# Mutating a minibinder against a bacterial protein tyrosine phosphatase

The target was a bacterial protein tyrosine phosphatase, a type of enzyme that removes phosphate from tyrosine side chains.

Target sequence: MIRVLFICHGNICRSPMAEFLFRDLLIKKGLHRDFFVASAATSREEIGNGVYPPAKKKLSSLGIDCSDKTARQVTKQDYEAFDYLLVMDEYNNKNLMRILSDDPQKKVYRLLDFSSRPRDIADPWYTGNFDITQGDIMEGLEAFLAFVISHHLQQNT

Starting binder, 66 residues: GPEERLKELREKIKGASKEEAKKAVRKFMFEVAEEMVENEDDPDAKKAGAILREGAVRIKRELENQ

Co-folded model of the target and the binder:
Amino acid sequence: MIRVLFICHGNICRSPMAEFLFRDLLIKKGLHRDFFVASAATSREEIGNGVYPPAKKKLSSLGIDCSDKTARQVTKQDYEAFDYLLVMDEYNNKNLMRILSDDPQKKVYRLLDFSSRPRDIADPWYTGNFDITQGDIMEGLEAFLAFVISHHLQQNT
Amino acid sequence: GPEERLKELREKIKGASKEEAKKAVRKFMFEVAEEMVENEDDPDAKKAGAILREGAVRIKRELENQ
């Protein structure tokens, strides 16, 4: 079981999109039983709120229901409970370190660092562009999944 | 119109704490986002919604710089 936590500022746009898109990707590849997927925020600002309406609509257009998802803040216990903590940008990384203090097991990565073009995923709350954000997230998810398959699942013979 | 709604938001947060003002802006943004999704087939509603969203983003950045 590989445990993956997606993290952004508010847990209403980027990290819920990543959570639900990754779960859908895993189902389509027949890998969902090998993973546990969740998402959380570095901030407390949105705790209890649902997925932001345009993000929810993007997921719904793909047949993905996120109606039960509510925002929560990441905890120190999440560091022990998850194998990968995947942030969307460097601002998320800095704020995550304020909560965790350290990453001794090297579990924290920026999602697109797995891709051929490492970079931040822009916050669509500010940009308004959920199509670009979805594309960036999918690029990172596919690269991350390829990495995990190479390093974890193929070694179990 | 959108300018009047943004003026009302600025008046609502005038004198509020930074945290309360940020919360009001975020609530406003959720409302605007819902309206834009519900009225996606109406070009005038989409244009007004974009103005409201961009104005609220500007207000949020001003609060962050205080």

The site on the target combined a largely nonpolar patch (Ile12, Tyr52, Pro53 and Pro54) with an aromatic pair (Trp125 and Tyr126) and the charged residues Glu45, Glu46 and Lys57. The binder met it mainly through its second and third helices.

All structures and binding outcomes here were computer predictions, not measurements. Each mutant was made from the best design so far, the incumbent, and compared with it.

1. F30W replaced the binder's Phe30, which sat in helix 2 against the target's Ile12, Asn49, Tyr52 and Pro53. In the model, the mutation appeared to leave the binder far better at binding, and this mutant became the incumbent. Trp30 kept those contacts and added a hydrogen bond to the target's Glu46. Its indole ring probably helped here by supplying both a broad nonpolar face and an NH donor, which phenylalanine lacks.

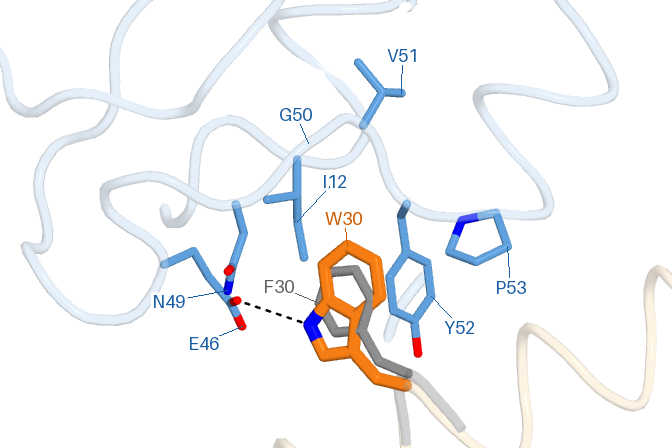
F30W is shown with the old side chain in gray, the new one in orange, and target residues including Ile12, Glu46, Tyr52 and Pro53 in blue. These views use one predicted model apiece and draw its polar contacts as dashes; a bond that most other predictions lack is treated as absent in the text.

2. E3Q removed the charge from Glu3, a helix 1 residue with no lasting target contact. Predicted affinity showed no real departure from the incumbent, which stayed. Gln3 made no lasting contact either, which likely explained the indifference.

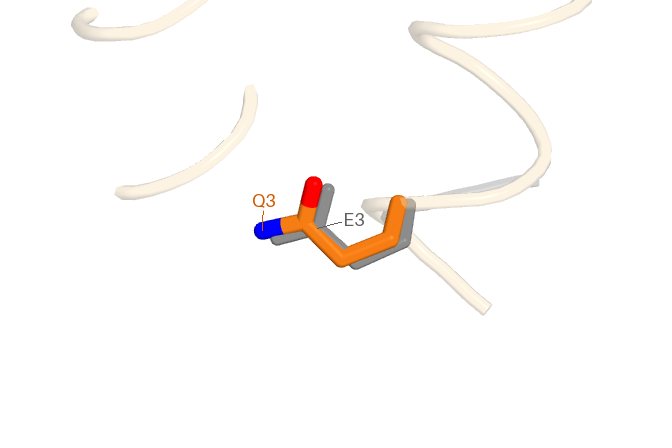
E3Q is shown, with no target residue near enough to draw.

3. D41N swapped an acid for an amide at Asp41, a binder loop residue that did not steadily touch the target. The computed effect on binding was neutral, and the mutation was dropped. Asn41 was equally unengaged, suggesting that this charge mattered little.

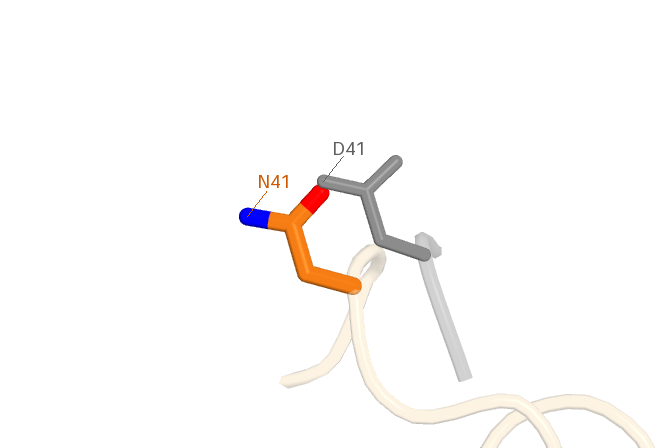
D41N is shown, with no target residue within drawing range.

4. M29F and W30L changed neighbors in helix 2. Met29 had rested on the target's Trp125 and made a backbone hydrogen bond to Tyr52, while Trp30 had covered the nonpolar patch and bonded to Glu46. In the model, the pair left the binder far worse at binding and was discarded. No reliable bound arrangement emerged. Losing the aromatic ring at position 30 was a plausible cause, but neither mutation was tested alone.

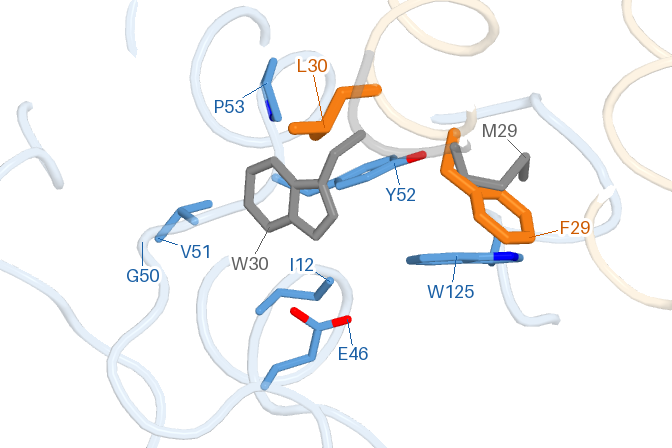
M29F and W30L are shown with target residues including Ile12, Tyr52, Pro53 and Trp125.

5. M29P and E40M replaced Met29, the partner of the target's Tyr52 and Trp125, and the loop residue Glu40, which lay against the target's Lys57 in a salt bridge. Predicted affinity declined steeply from the incumbent, which was retained. The model could not place this mutant with confidence. Proline tends to disrupt helices and methionine cannot form a salt bridge, so either could have been responsible.

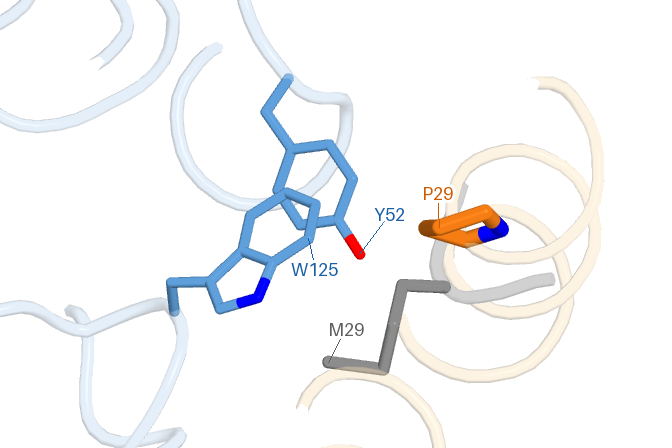
M29P is shown beside the target's Tyr52 and Trp125.

6. R26I and W30F altered Arg26, which leaned from helix 2 onto the target's Glu45, and Trp30, on the nonpolar patch and Glu46. The modelled effect on binding was strongly detrimental, and neither was kept. The mutant's position on the target was uncertain. It had given up both the indole donor and a positive charge near the target's glutamates, and the two losses could not be weighed separately.

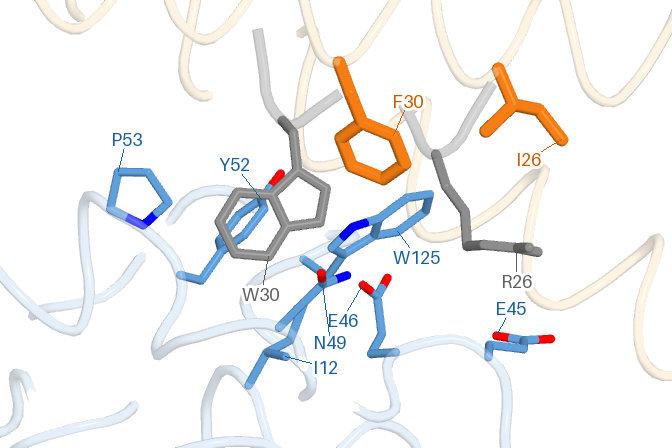
R26I and W30F are overlaid on the earlier design's pose, near target residues including Glu45, Glu46 and Tyr52.

7. R26P changed only Arg26, the binder's contact with the target's Glu45. In the model, it appeared to leave the binder far worse at binding, so the incumbent stood. There was no dependable complex to inspect. Removing a positive charge beside acidic residues may have hurt, as may placing proline, which lacks a backbone NH, within helix 2.

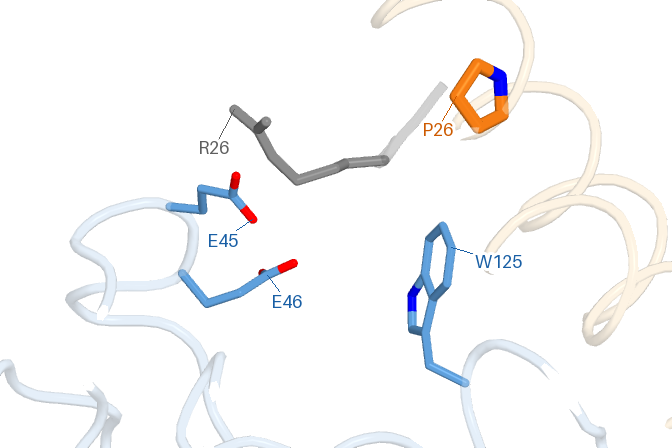
R26P is overlaid on the earlier design's pose, beside the target's Glu45, Glu46 and Trp125.

8. K7R and L52A changed the binder's Lys7 in helix 1 and Leu52 in helix 3, neither in steady contact with the target. Predicted affinity improved over the incumbent, and both mutations were carried forward. The new residues also stayed off the interface. Elsewhere, the binder's Arg53 left the target's Gly128 and gained a hydrogen bond to the backbone of Trp125, while the binder's Glu64 gained one to Tyr126. Helix 3 may have settled differently, although the contacts did not reveal why, or which mutation mattered.

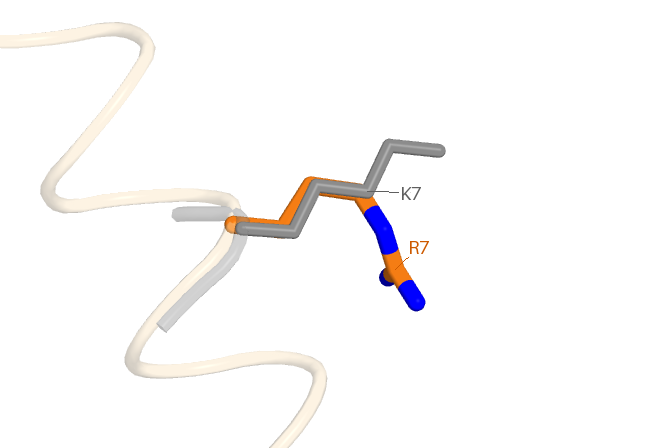
K7R is shown, with no target residue close enough to include.

9. A50E put an acid in place of the binder's Ala50, a helix 3 residue without a regular target partner. The predicted effect on binding was neutral, and the incumbent remained. Glu50 found no partner either. The binder's Arg53 regained its contact with the target's Gly128, apparently to little benefit.

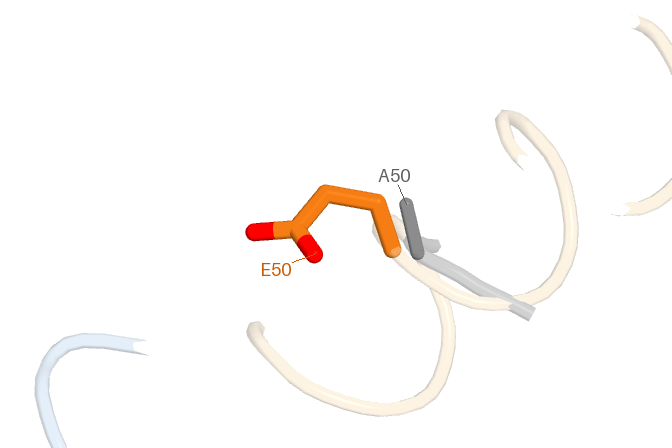
A50E is shown, with the target too distant to draw.

10. W30H replaced the binder's Trp30, which touched the target's Ile12, Asn49, Tyr52 and Pro53 and hydrogen-bonded to Glu46. In the model, the mutant appeared far worse at binding and was set aside. His30 only grazed Tyr52, although the binder's Ala33 picked up the target's Pro54. Histidine can donate a hydrogen bond, but its ring was probably too small and polar to cover this patch.

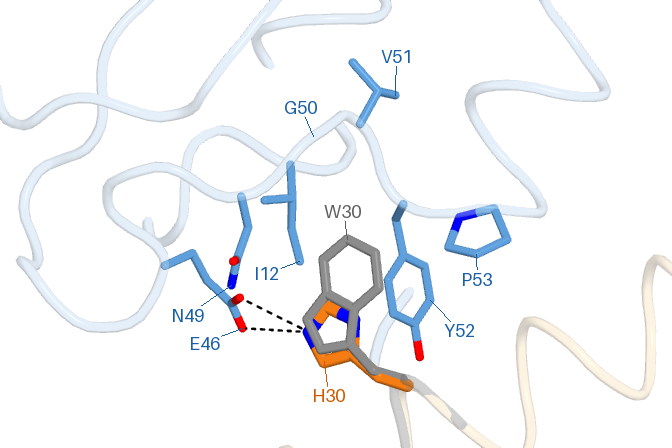
W30H is shown with target residues including Ile12, Glu46, Tyr52 and Pro53.

11. W30Y and V57W changed Trp30, on the nonpolar patch, and Val57, which reached from helix 3 to the target's Tyr126. Computed affinity fell far below that of the incumbent, which stayed. The model found no convincing way to seat the mutant. Tyrosine's hydroxyl may have suited the patch poorly, or the bulky Trp57 may have crowded Tyr126, but neither change was isolated.

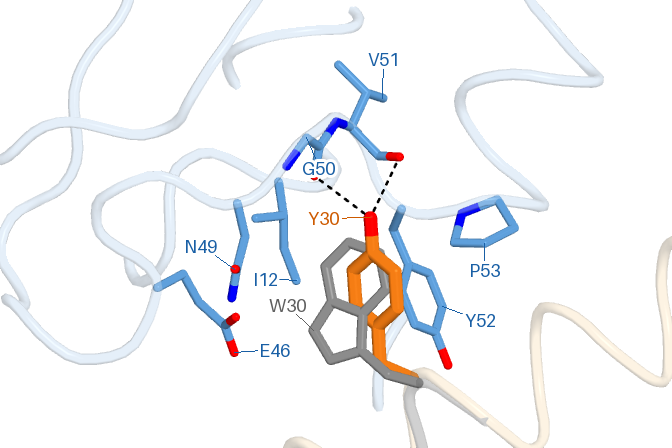
W30Y is shown with target residues including Ile12, Asn49, Tyr52 and Pro53.

12. W30E introduced an acid where Trp30 had spanned the nonpolar patch and bonded to the target's Glu46. The predicted effect on binding was severely detrimental, and tryptophan was retained. Glu30 merely brushed the target's Tyr52 and Pro53, while the binder's Ala33 again reached Pro54. A carboxylate was likely a poor match for a nonpolar surface with another acid nearby.

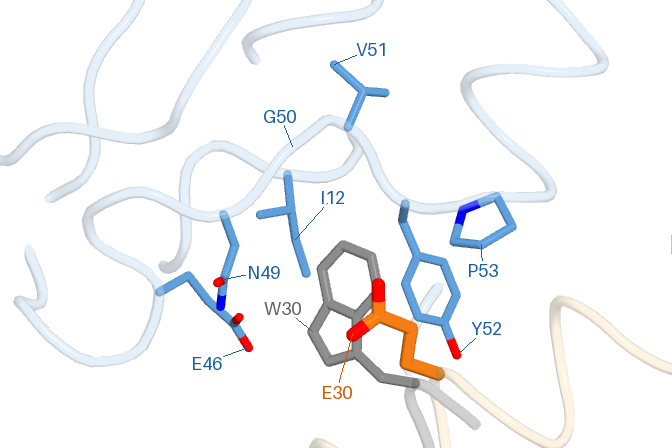
W30E is shown with target residues including Glu46, Tyr52 and Pro53.

13. K60Y replaced Lys60 in helix 3, which lay along the target's Trp125 and Tyr126 and hydrogen-bonded to the latter. In the model, it appeared to leave the binder better at binding, and the mutant became the incumbent. Tyr60 touched both residues without that hydrogen bond, suggesting that a ring suited the aromatic pair better than a flexible, charged chain. Other shifts may have contributed: the binder's Arg26 gained a salt bridge to Glu46, and its Glu64 settled against Tyr126. Trp30 reached the target's Val51 but lost its bond to Glu46.

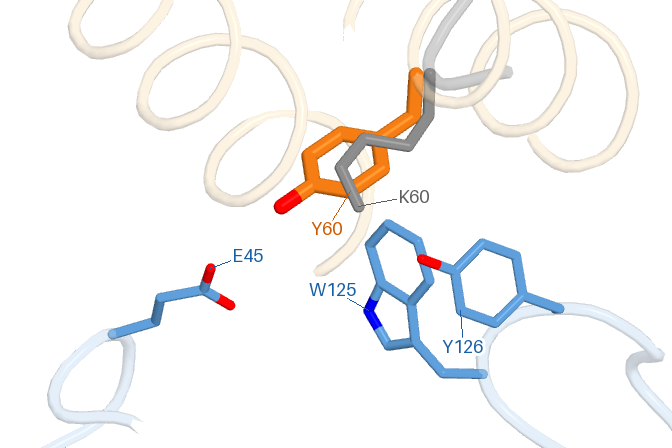
K60Y is shown with the target's Glu45, Trp125 and Tyr126.

14. A33K lengthened Ala33, which sat in helix 2 against the target's Tyr52 and Pro53. Predicted affinity declined sharply from the incumbent, and alanine stayed. Lys33 touched Tyr52 and Pro54, while the binder lost Met29's hydrogen bond to Tyr52, Arg53's bond to Trp125 and Val57's contact with Tyr126. Such scattered losses suggested that a long, charged side chain in a tight space had pushed the surfaces out of register.

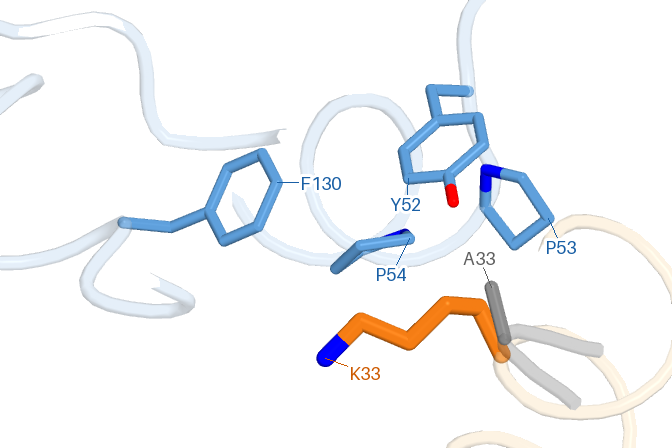
A33K is shown with the target's Tyr52, Pro53, Pro54 and Phe130.

15. M29I placed a branched side chain at Met29, which touched the target's Trp125 and made a backbone hydrogen bond to Tyr52. The computed effect on binding was neutral, so methionine was kept. Ile29 rested against both residues without that bond. The binder's Lys22 gained a salt bridge to Glu45, its Arg26 met Trp125, and its Ala33 shifted from Pro53 to Pro54, while Tyr60 and Glu64 lost packing against the target's Tyr126. The gains and losses presumably balanced.

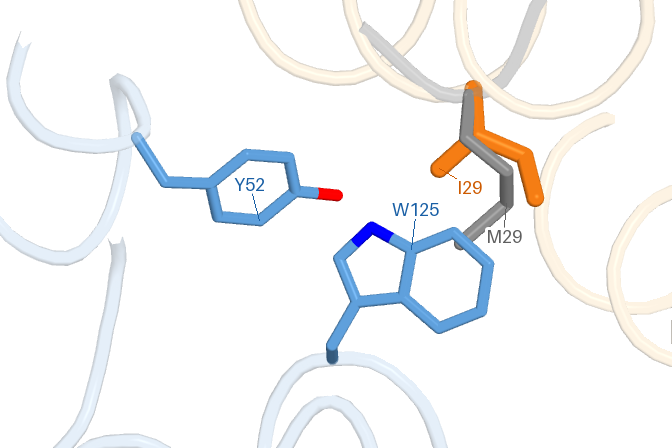
M29I is shown beside the target's Tyr52 and Trp125.

16. W30F restored phenylalanine in place of Trp30, which by then touched the target's Ile12, Asn49, Val51, Tyr52 and Pro53. In the model, the binder appeared no better or worse at binding, and the incumbent stood. Phe30 kept all but Val51, and the binder's Lys22 gained a salt bridge to Glu45. The contrast with the first mutant suggested that tryptophan's advantage depended on context: Glu46 was now paired with the binder's Arg26, leaving no indole hydrogen bond to lose.

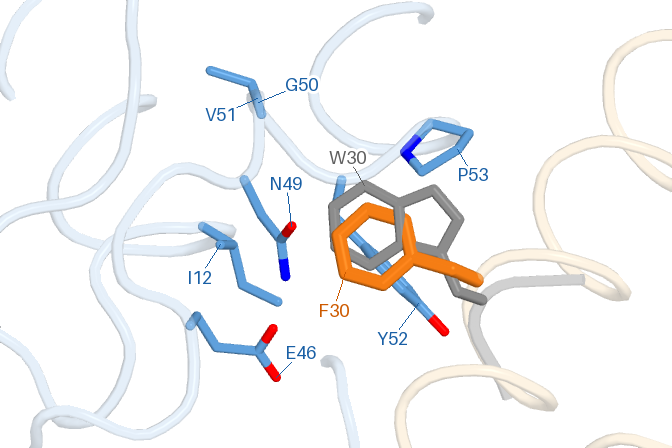
W30F is shown with target residues including Ile12, Val51, Tyr52 and Pro53.

The best design overall was mutant 13, which carried K7R, F30W, L52A and K60Y. It was predicted to bind far better than the start, with a confidently modelled interface.

Final sequence: GPEERLRELREKIKGASKEEAKKAVRKFMWEVAEEMVENEDDPDAKKAGAIAREGAVRIYRELENQ

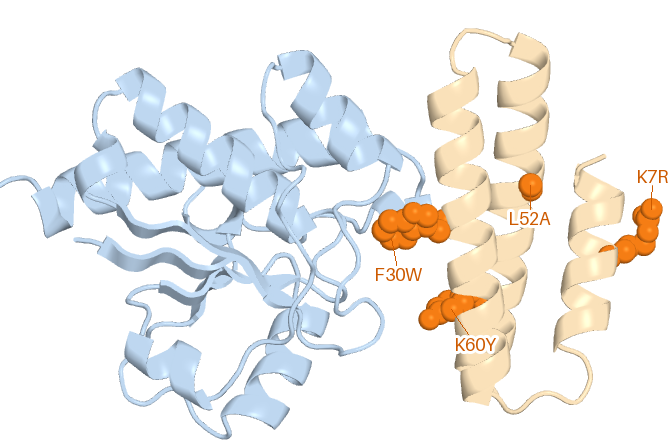
The final complex is shown with the target in pale blue, the binder in pale orange and side chains that differ from the start as orange spheres.

Against this target, the predictions favored a large, nonpolar aromatic residue at binder position 30, covering Ile12, Tyr52 and Pro53. Tryptophan served, as did phenylalanine in the final background. They also favored a small alanine at 33, a hydrophobic methionine or isoleucine at 29, and tyrosine over lysine at 60, facing Trp125 and Tyr126. Around this core, the binder's Arg26 paired with the target's Glu45 and Glu46, and its Glu40 with Lys57. Its Val37 covered the two prolines, while its Arg53, Val57, Arg61 and Glu64 engaged the aromatic pair, although most of these supporting positions were never varied alone. K7R and L52A were favored together despite lying off the interface. The predictions argued against smaller polar or acidic residues at 30, a long charged residue at 33, and proline in helix 2.